# Binder replacements against FabZ

The target was bacterial 3-hydroxyacyl-[acyl-carrier-protein] dehydratase FabZ.

Target sequence: MVKIEEILECLPHRYPMLLVDRILEMDEVNMKCRGLKNVTINEPFFQGHYPGHPIMPGVLIIESMAQVGAALLLKSPTMSGRIPLIGAIDNVKFKRPVVPGDQLITDCEILWVRAGIGKMRSAATVDGDLAASMEMTFKLLDKGR

Starting binder: DALKDAADRAAEKFYAYPDTEKELLELAEDVDEVERLVIEEYRNGEISAEIARDMLNLVKGARIATKARLERVRANQ

Predicted starting complex, target first:
Amino acid sequence: MVKIEEILECLPHRYPMLLVDRILEMDEVNMKCRGLKNVTINEPFFQGHYPGHPIMPGVLIIESMAQVGAALLLKSPTMSGRIPLIGAIDNVKFKRPVVPGDQLITDCEILWVRAGIGKMRSAATVDGDLAASMEMTFKLLDKGR
Amino acid sequence: DALKDAADRAAEKFYAYPDTEKELLELAEDVDEVERLVIEEYRNGEISAEIARDMLNLVKGARIATKARLERVRANQ
Repeated sequence: MVKIEEILECLPHRYPMLLVDRILEMDEVNMKCRGLKNVTINEPFFQGHYPGHPIMPGVLIIESMAQVGAALLLKSPTMSGRIPLIGAIDNVKFKRPVVPGDQLITDCEILWVRAGIGKMRSAATVDGDLAASMEMTFKLLDKGR
Repeated sequence: DALKDAADRAAEKFYAYPDTEKELLELAEDVDEVERLVIEEYRNGEISAEIARDMLNLVKGARIATKARLERVRANQ
């Protein structure tokens, strides 16, 4: 299990855009991982989305799913110190709302990586029910100084 | 690794948001080189058809965006 201290070391994201609390499982041989985001009533995006009717924005669900994949990528010594940039997002589906009190569980698989370009597939669930799924193509860049 | 080097140069230039004709032409050259190298690796059996297709889709998007930026720069001269 990768706890928040290690996540803060490998991901550049910070409050209010850090959307993964733990990595529950990481399989670096098969390039798969499972992440957790506790979605609380205290999330800053609930102030505006929507007043009186808190629903996690779908784009932030996608961002959380991408950060789970990024954590797997950036823990690898060969990819560490790089910034993953989104090239494309395909086959996005949203199947249920995500609300305060939910635990968002993301399973991510890196399908391939070549020349710092890669593709991942992710699915996020709440209580075992699919909430979102997507495929993402990304490019890893060396961080400028 | 020729493909990685070309892809890194193209991506770094693309996200630097270049605003001169010279920089945009250099970016276009790197995007074209990525395309050539992807096709070559596919023909040599080094990458699958699926990987090549995914990469070429990214190349197409980058080329379209680069052309649009170049046209805007030329129009503002």

All structures and binding effects here were computed, and however plausible, none was measured.

## Helix 1 and the contacts around target W112 and R114

D1W/A7R came out far behind the starting design, the initial baseline, in the prediction. Binder D1 had formed a salt bridge with target R114, while A7 had grazed target A115, I117 and K139. The mutant could not be placed reliably. Tryptophan gave up the charge pair, and arginine may have crowded the lysine, but either could have been responsible.

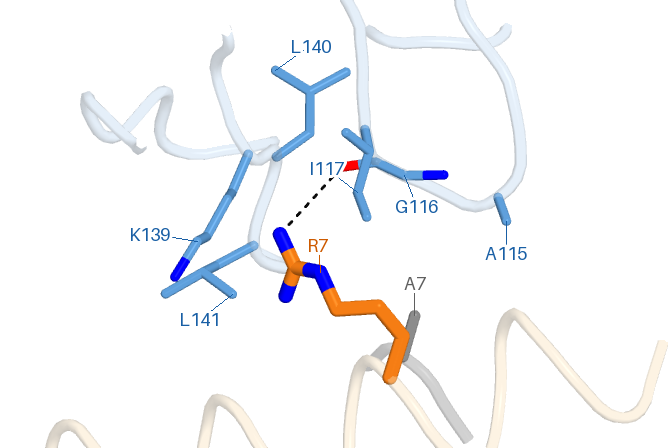
A7R beside target A115, I117 and K139, with the old side chain gray, the new one orange and target residues blue. Here and below, any dashes link polar atoms that lie close in one sampled model; the text follows the consensus of the predictions, so the two can differ.

E12N/I51V left predicted binding about level, and the baseline stayed. In the binder, N12 brushed target L141 as the glutamate had, and V51 rested against target W112 like the isoleucine. The tryptophan contact apparently did not need isoleucine's extra carbon.

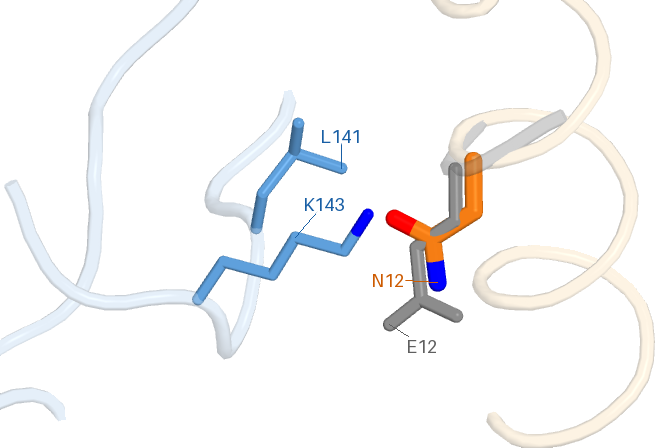
E12N near target L141 and K143.

E12F/M55D was predicted to impair binding severely. Binder E12 had been marginal, but M55 had lain against target W112, R114 and I117. No dependable binding mode emerged. A short, charged aspartate probably suited that largely nonpolar patch poorly, although the phenylalanine was not tested separately.

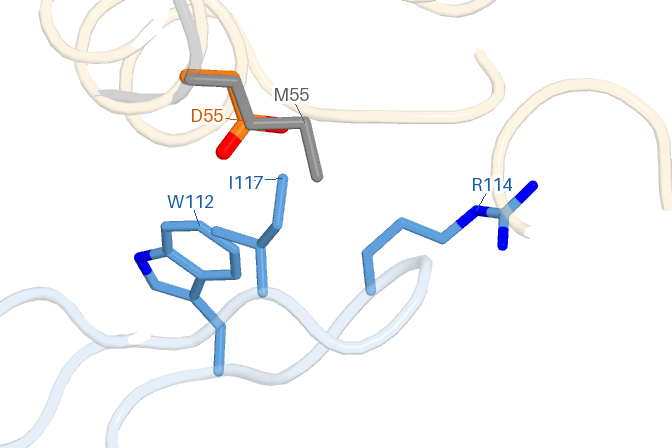
M55D laid onto the earlier design's pose, with target W112, R114 and I117.

A11Q/D54W produced a large predicted loss. Binder A11 had sat against target K139 and L141, while D54 had hydrogen-bonded to target W112 and paired with target K119. The mutant's position was uncertain. Both replacements added bulk at existing contacts, so crowding was a plausible cause.

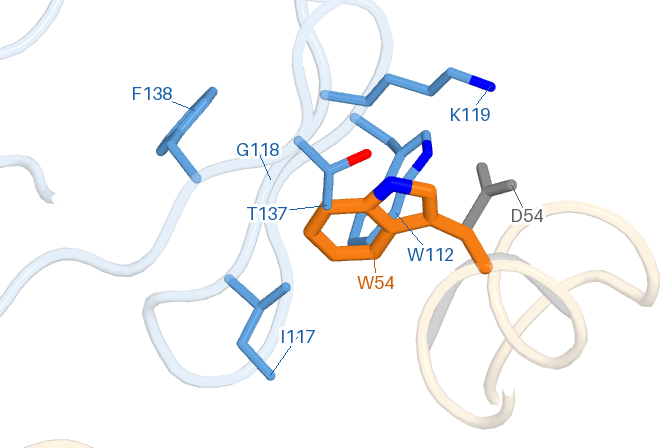
D54W laid onto the earlier design's pose, near target W112, K119 and T137.

With K4V/E12S, the modelled interface deteriorated. Binder V4 kept the contact with target A115 and removed a positive charge near target R82, while S12 only skimmed target L141 and R145. These contacts did not explain the loss, though valine and serine both favor helices less than the residues they replaced.

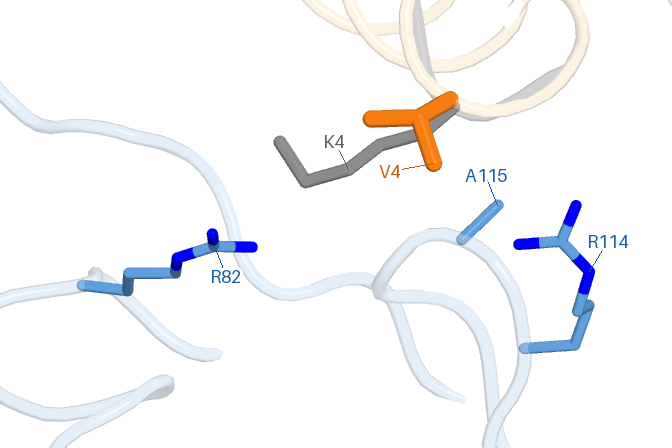
K4V with target R82, R114 and A115.

L3F/D8E was predicted to diminish binding sharply. Binder L3 had nestled against target R114 and A115, and D8 had formed a salt bridge with target K139. Although both replacements preserved the general chemistry, the model found no convincing arrangement. One or both sites may have been sensitive to a larger side chain.

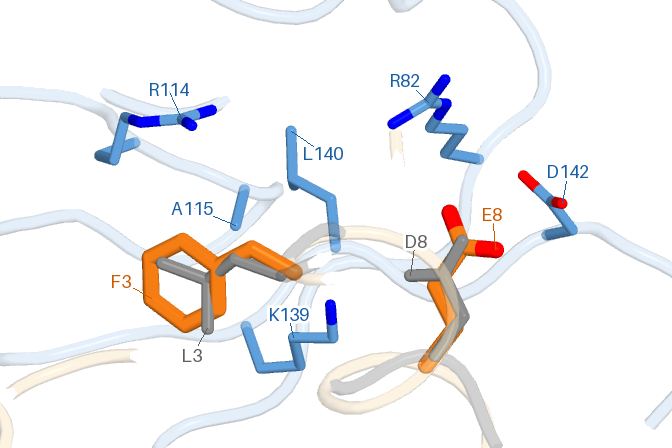
D8E and L3F among target R82, R114, A115, K139 and D142.

A11L/I51V came out behind in the prediction. Binder V51 still met target W112, but L11 touched only target K139, where alanine had also reached L141. The salt bridge from binder D8 to target K139 disappeared too. Since I51V had been part of a neutral mutant, leucine was the likelier cause, perhaps by displacing the lysine.

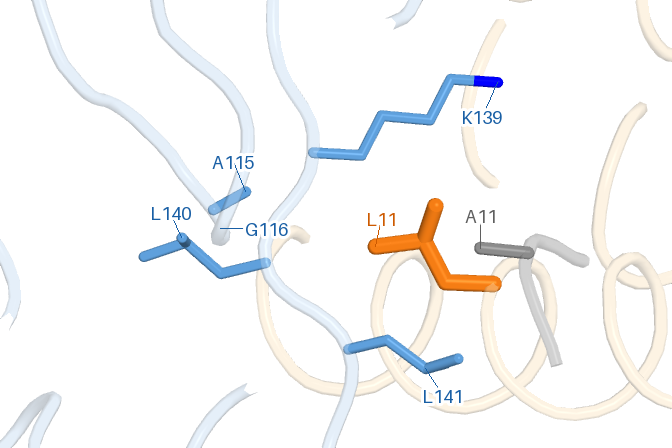
A11L beside target K139 and L141.

For A7R/M55Q, the predicted loss was large. No trustworthy complex was obtained, so the light contacts of binder A7 and those of M55 with target W112, R114 and I117 had no counterparts to compare. This echoed the earlier mutants with arginine at 7 or a polar residue at 55, without separating their effects.

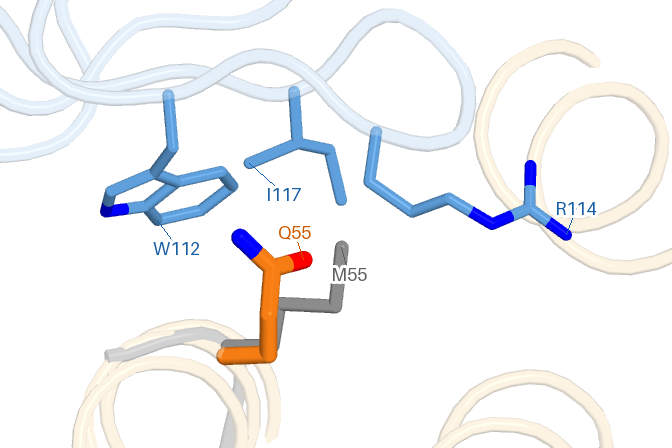
M55Q laid onto the earlier design's pose, with target W112, R114 and I117.

## Around target R82, D90 and D142

K4M/N57R was predicted to boost binding and became the baseline. Binder N57 had lacked a steady partner, whereas R57 formed a salt bridge with target D90. M4 retained the contact with target A115 without lysine's charge near target R82, and binder D8 now paired with that arginine as well. Binder D54 lost its close packing against target K119. The new charge pairs plausibly drove the gain, though K4V/E12S had suggested that removing the lysine was no guarantee.

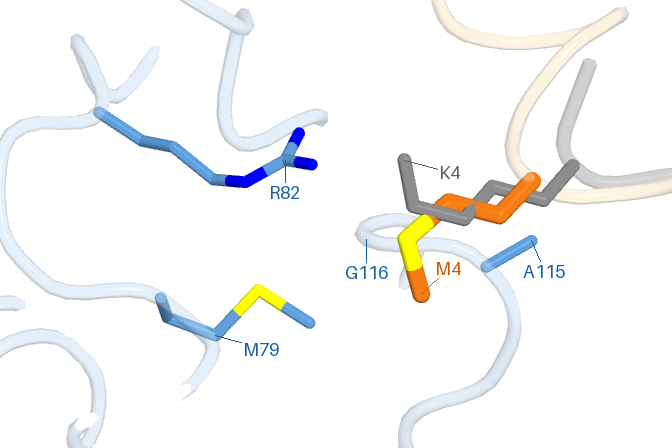
K4M near target M79, R82 and A115.

With E12N/F14M, the modelled interface improved, and both replacements were carried forward. Where glutamate had only brushed target L141, binder N12 hydrogen-bonded to the backbone of target D142 and leaned against target R145. Position 14 had no steady target contact before or after. E12N had not made this bond in the earlier mutant, so its value may have depended on M14 or the altered baseline.

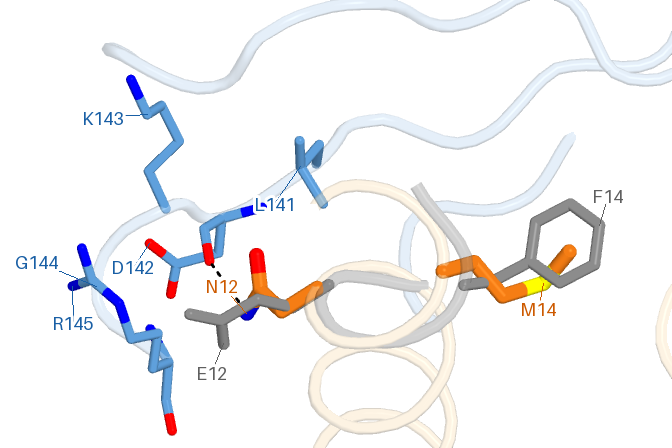
E12N and F14M, with the target stretch from L141 to R145.

M4L/D8N fell far behind in the prediction. Binder L4 met target A115 just as methionine had. N8, however, traded salt bridges with target R82 and K139 for a hydrogen bond to K139. Because asparagine is close to aspartate in size, the result suggested that the negative charge mattered, despite the nearby target D142.

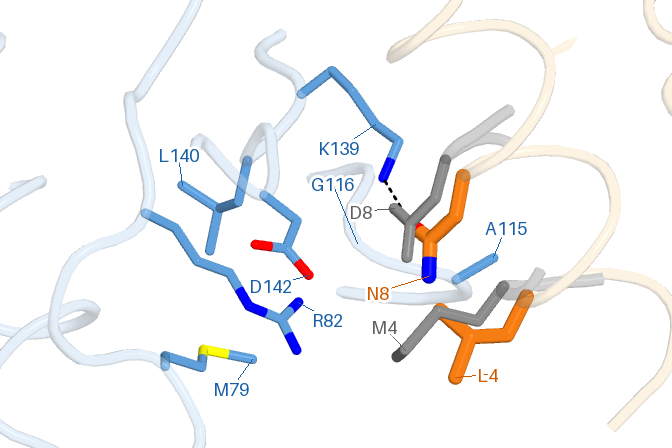
D8N and M4L with target R82, A115, K139 and D142.

D8K/R57N was predicted to impair binding greatly. Binder K8 lay against target D142, but gave up both of aspartate's salt bridges and brought a positive charge close to target R82. N57 lost the pairing with target D90, and binder N12 lost its backbone hydrogen bond. Charge matching had suffered at separate sites, and both probably contributed.

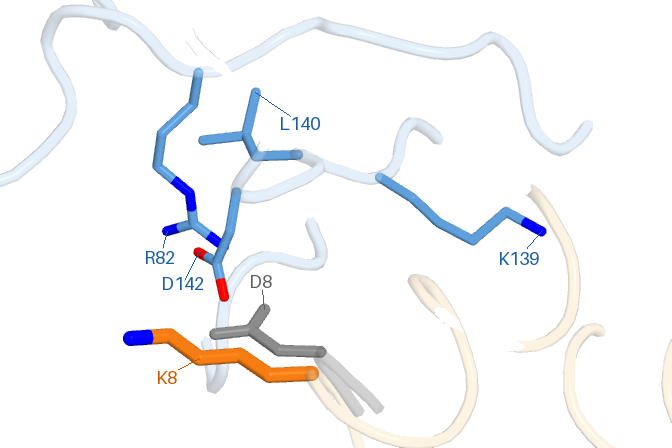
D8K among target R82, K139 and D142.

## Flanking contacts from target T137 to R114

L3W/L58E brought a steep predicted loss. In the baseline, binder L3 had contacted target R114 and A115, and L58 had rested on target T137. The mutant had no well-defined placement. As with L3F, an aromatic ring may have been too bulky, while glutamate put a charge where a nonpolar side chain had fitted.

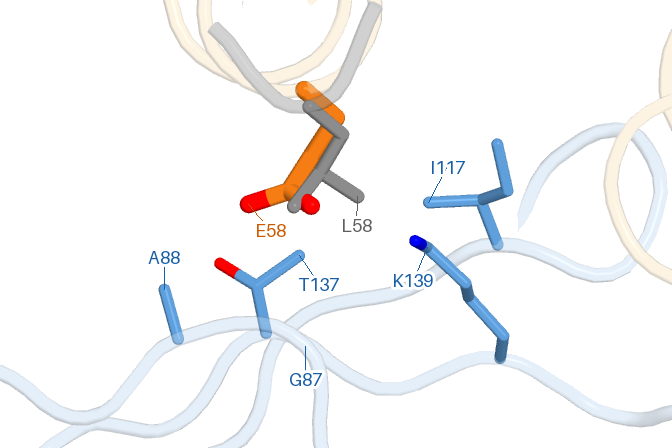
L58E near target G87, I117, T137 and K139.

With M4I/D8Y, the modelled interface deteriorated badly. Binder I4 preserved the contact with target A115, and Y8 spread across target R82, G116, L140, L141 and D142. The salt bridges at position 8 were gone, however, as was the contact between binder A11 and target K139. Broader coverage apparently did not make up for the missing charge.

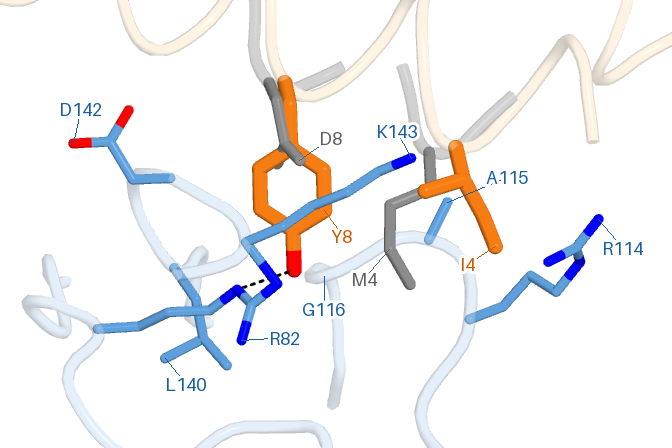
D8Y and M4I with target R82, A115, G116, L140 and D142.

D8S/E41D was predicted to diminish binding heavily. Binder D8 had paired with target R82 and K139, and E41 with target R114. The mutant's binding mode remained unresolved. Serine removed one charge outright, while aspartate merely shortened the reach of the other, making position 8 the stronger suspect.

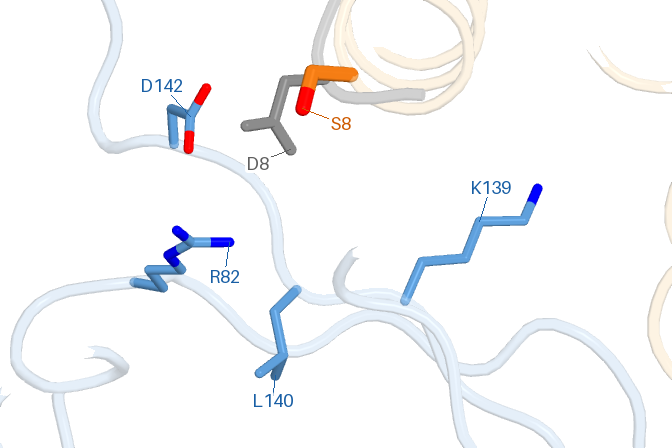
D8S beside target R82, K139 and D142.

A7V/E41T gave a predicted loss. Binder V7 sat more firmly against target I117 and K139 than alanine had, but T41 only grazed target R114, losing the salt bridge. Binder E46 paired with that arginine instead. Either this substitute was inadequate or the larger residue at 7 carried a cost of its own.

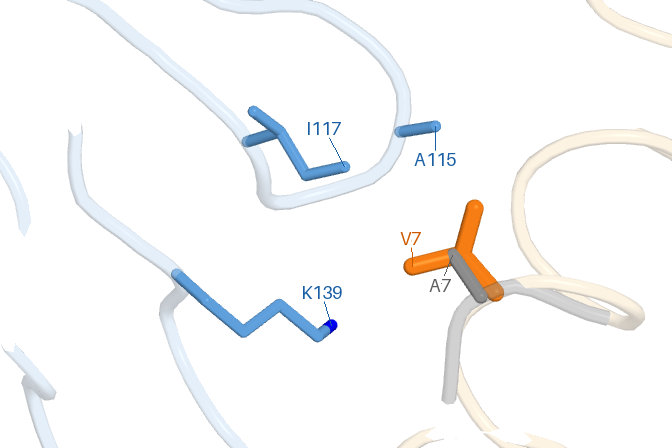
A7V against target A115, I117 and K139.

A11V/Y15F made little difference to predicted binding and was not kept. Binder position 11 shifted its contact from target K139 to L141. F15 retained tyrosine's contact with target L141 and added L85, while binder D8 gained contacts with target L141 and D142, including a backbone hydrogen bond. The tyrosine hydroxyl seemed dispensable here, but the extra contacts brought no evident benefit.

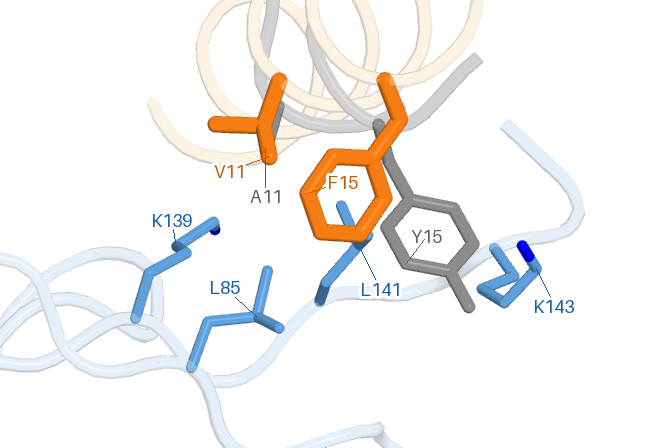
Y15F and A11V with target L85, K139, L141 and K143.

E41D/R57A came out behind the baseline in the prediction. Binder D41 preserved the salt bridge with target R114, whereas A57 could not replace arginine's bridge to target D90. That missing pair was the likelier cause, consistent with the loss for the mutant containing R57N.

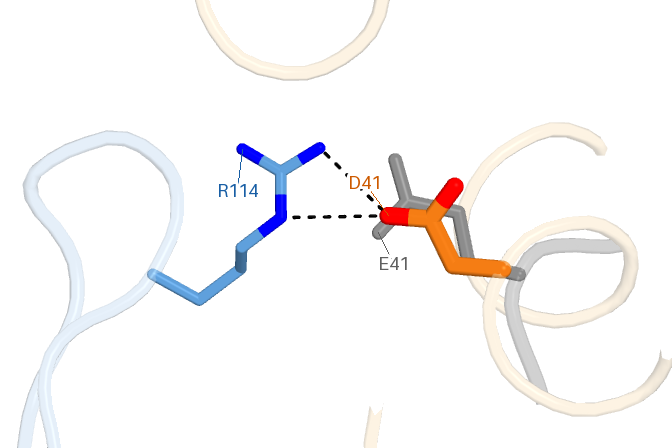
E41D beside target R114.

I51V/D54G was predicted to improve binding and became the baseline. Binder V51 stayed against target W112. G54 gave up aspartate's hydrogen bond to target W112 and salt bridge with target K119, and only lightly touched target W112 and T137. Meanwhile, binder E50 settled against the tryptophan. Removing the side chain may have allowed a closer fit, consistent with the loss for the mutant containing bulky D54W. Glycine was not tested alone, and the contacts only partly explained the gain.

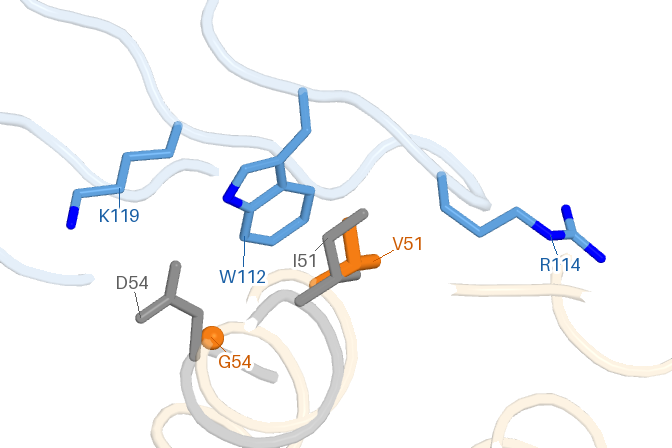
D54G and I51V with target W112, R114 and K119.

## The interface as a whole

The best design combined K4M, E12N, F14M, I51V, D54G and N57R. It came out far ahead of the start in the prediction, with a confidently modelled interface.

Final binder: DALMDAADRAANKMYAYPDTEKELLELAEDVDEVERLVIEEYRNGEISAEVARGMLRLVKGARIATKARLERVRANQ

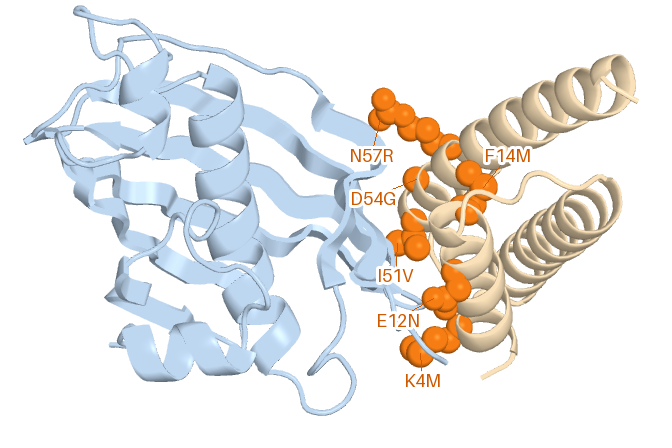
The final complex, with the target pale blue, the binder pale orange and side chains that differ from the start as orange spheres.

The predictions favored well-placed charges, most consistently aspartate at binder position 8, between target R82 and K139. Every mutant that altered it fared far worse, even the one with glutamate. They also favored arginine at 57 opposite target D90, and acids at 1 and 41 beside target R114.

Around those charges, the favored binder kept nonpolar contacts: L3 and M4 at target A115, I47 at target R114, valine or isoleucine at 51 against target W112, M55 across target W112, R114 and I117, and L58 at target G87 and T137. An aromatic ring at 15 covered target L141, and N12 bonded to the backbone of target D142. Small residues suited positions 7, 11 and 54, with valine apparently tolerated at 11.

The predictions argued against removing the charge at 8 or 57, placing polar residues at 55 or 58, and adding large side chains at 3, 7, 11 or 54. Because replacements were always tested in pairs, each of these preferences remained an inference.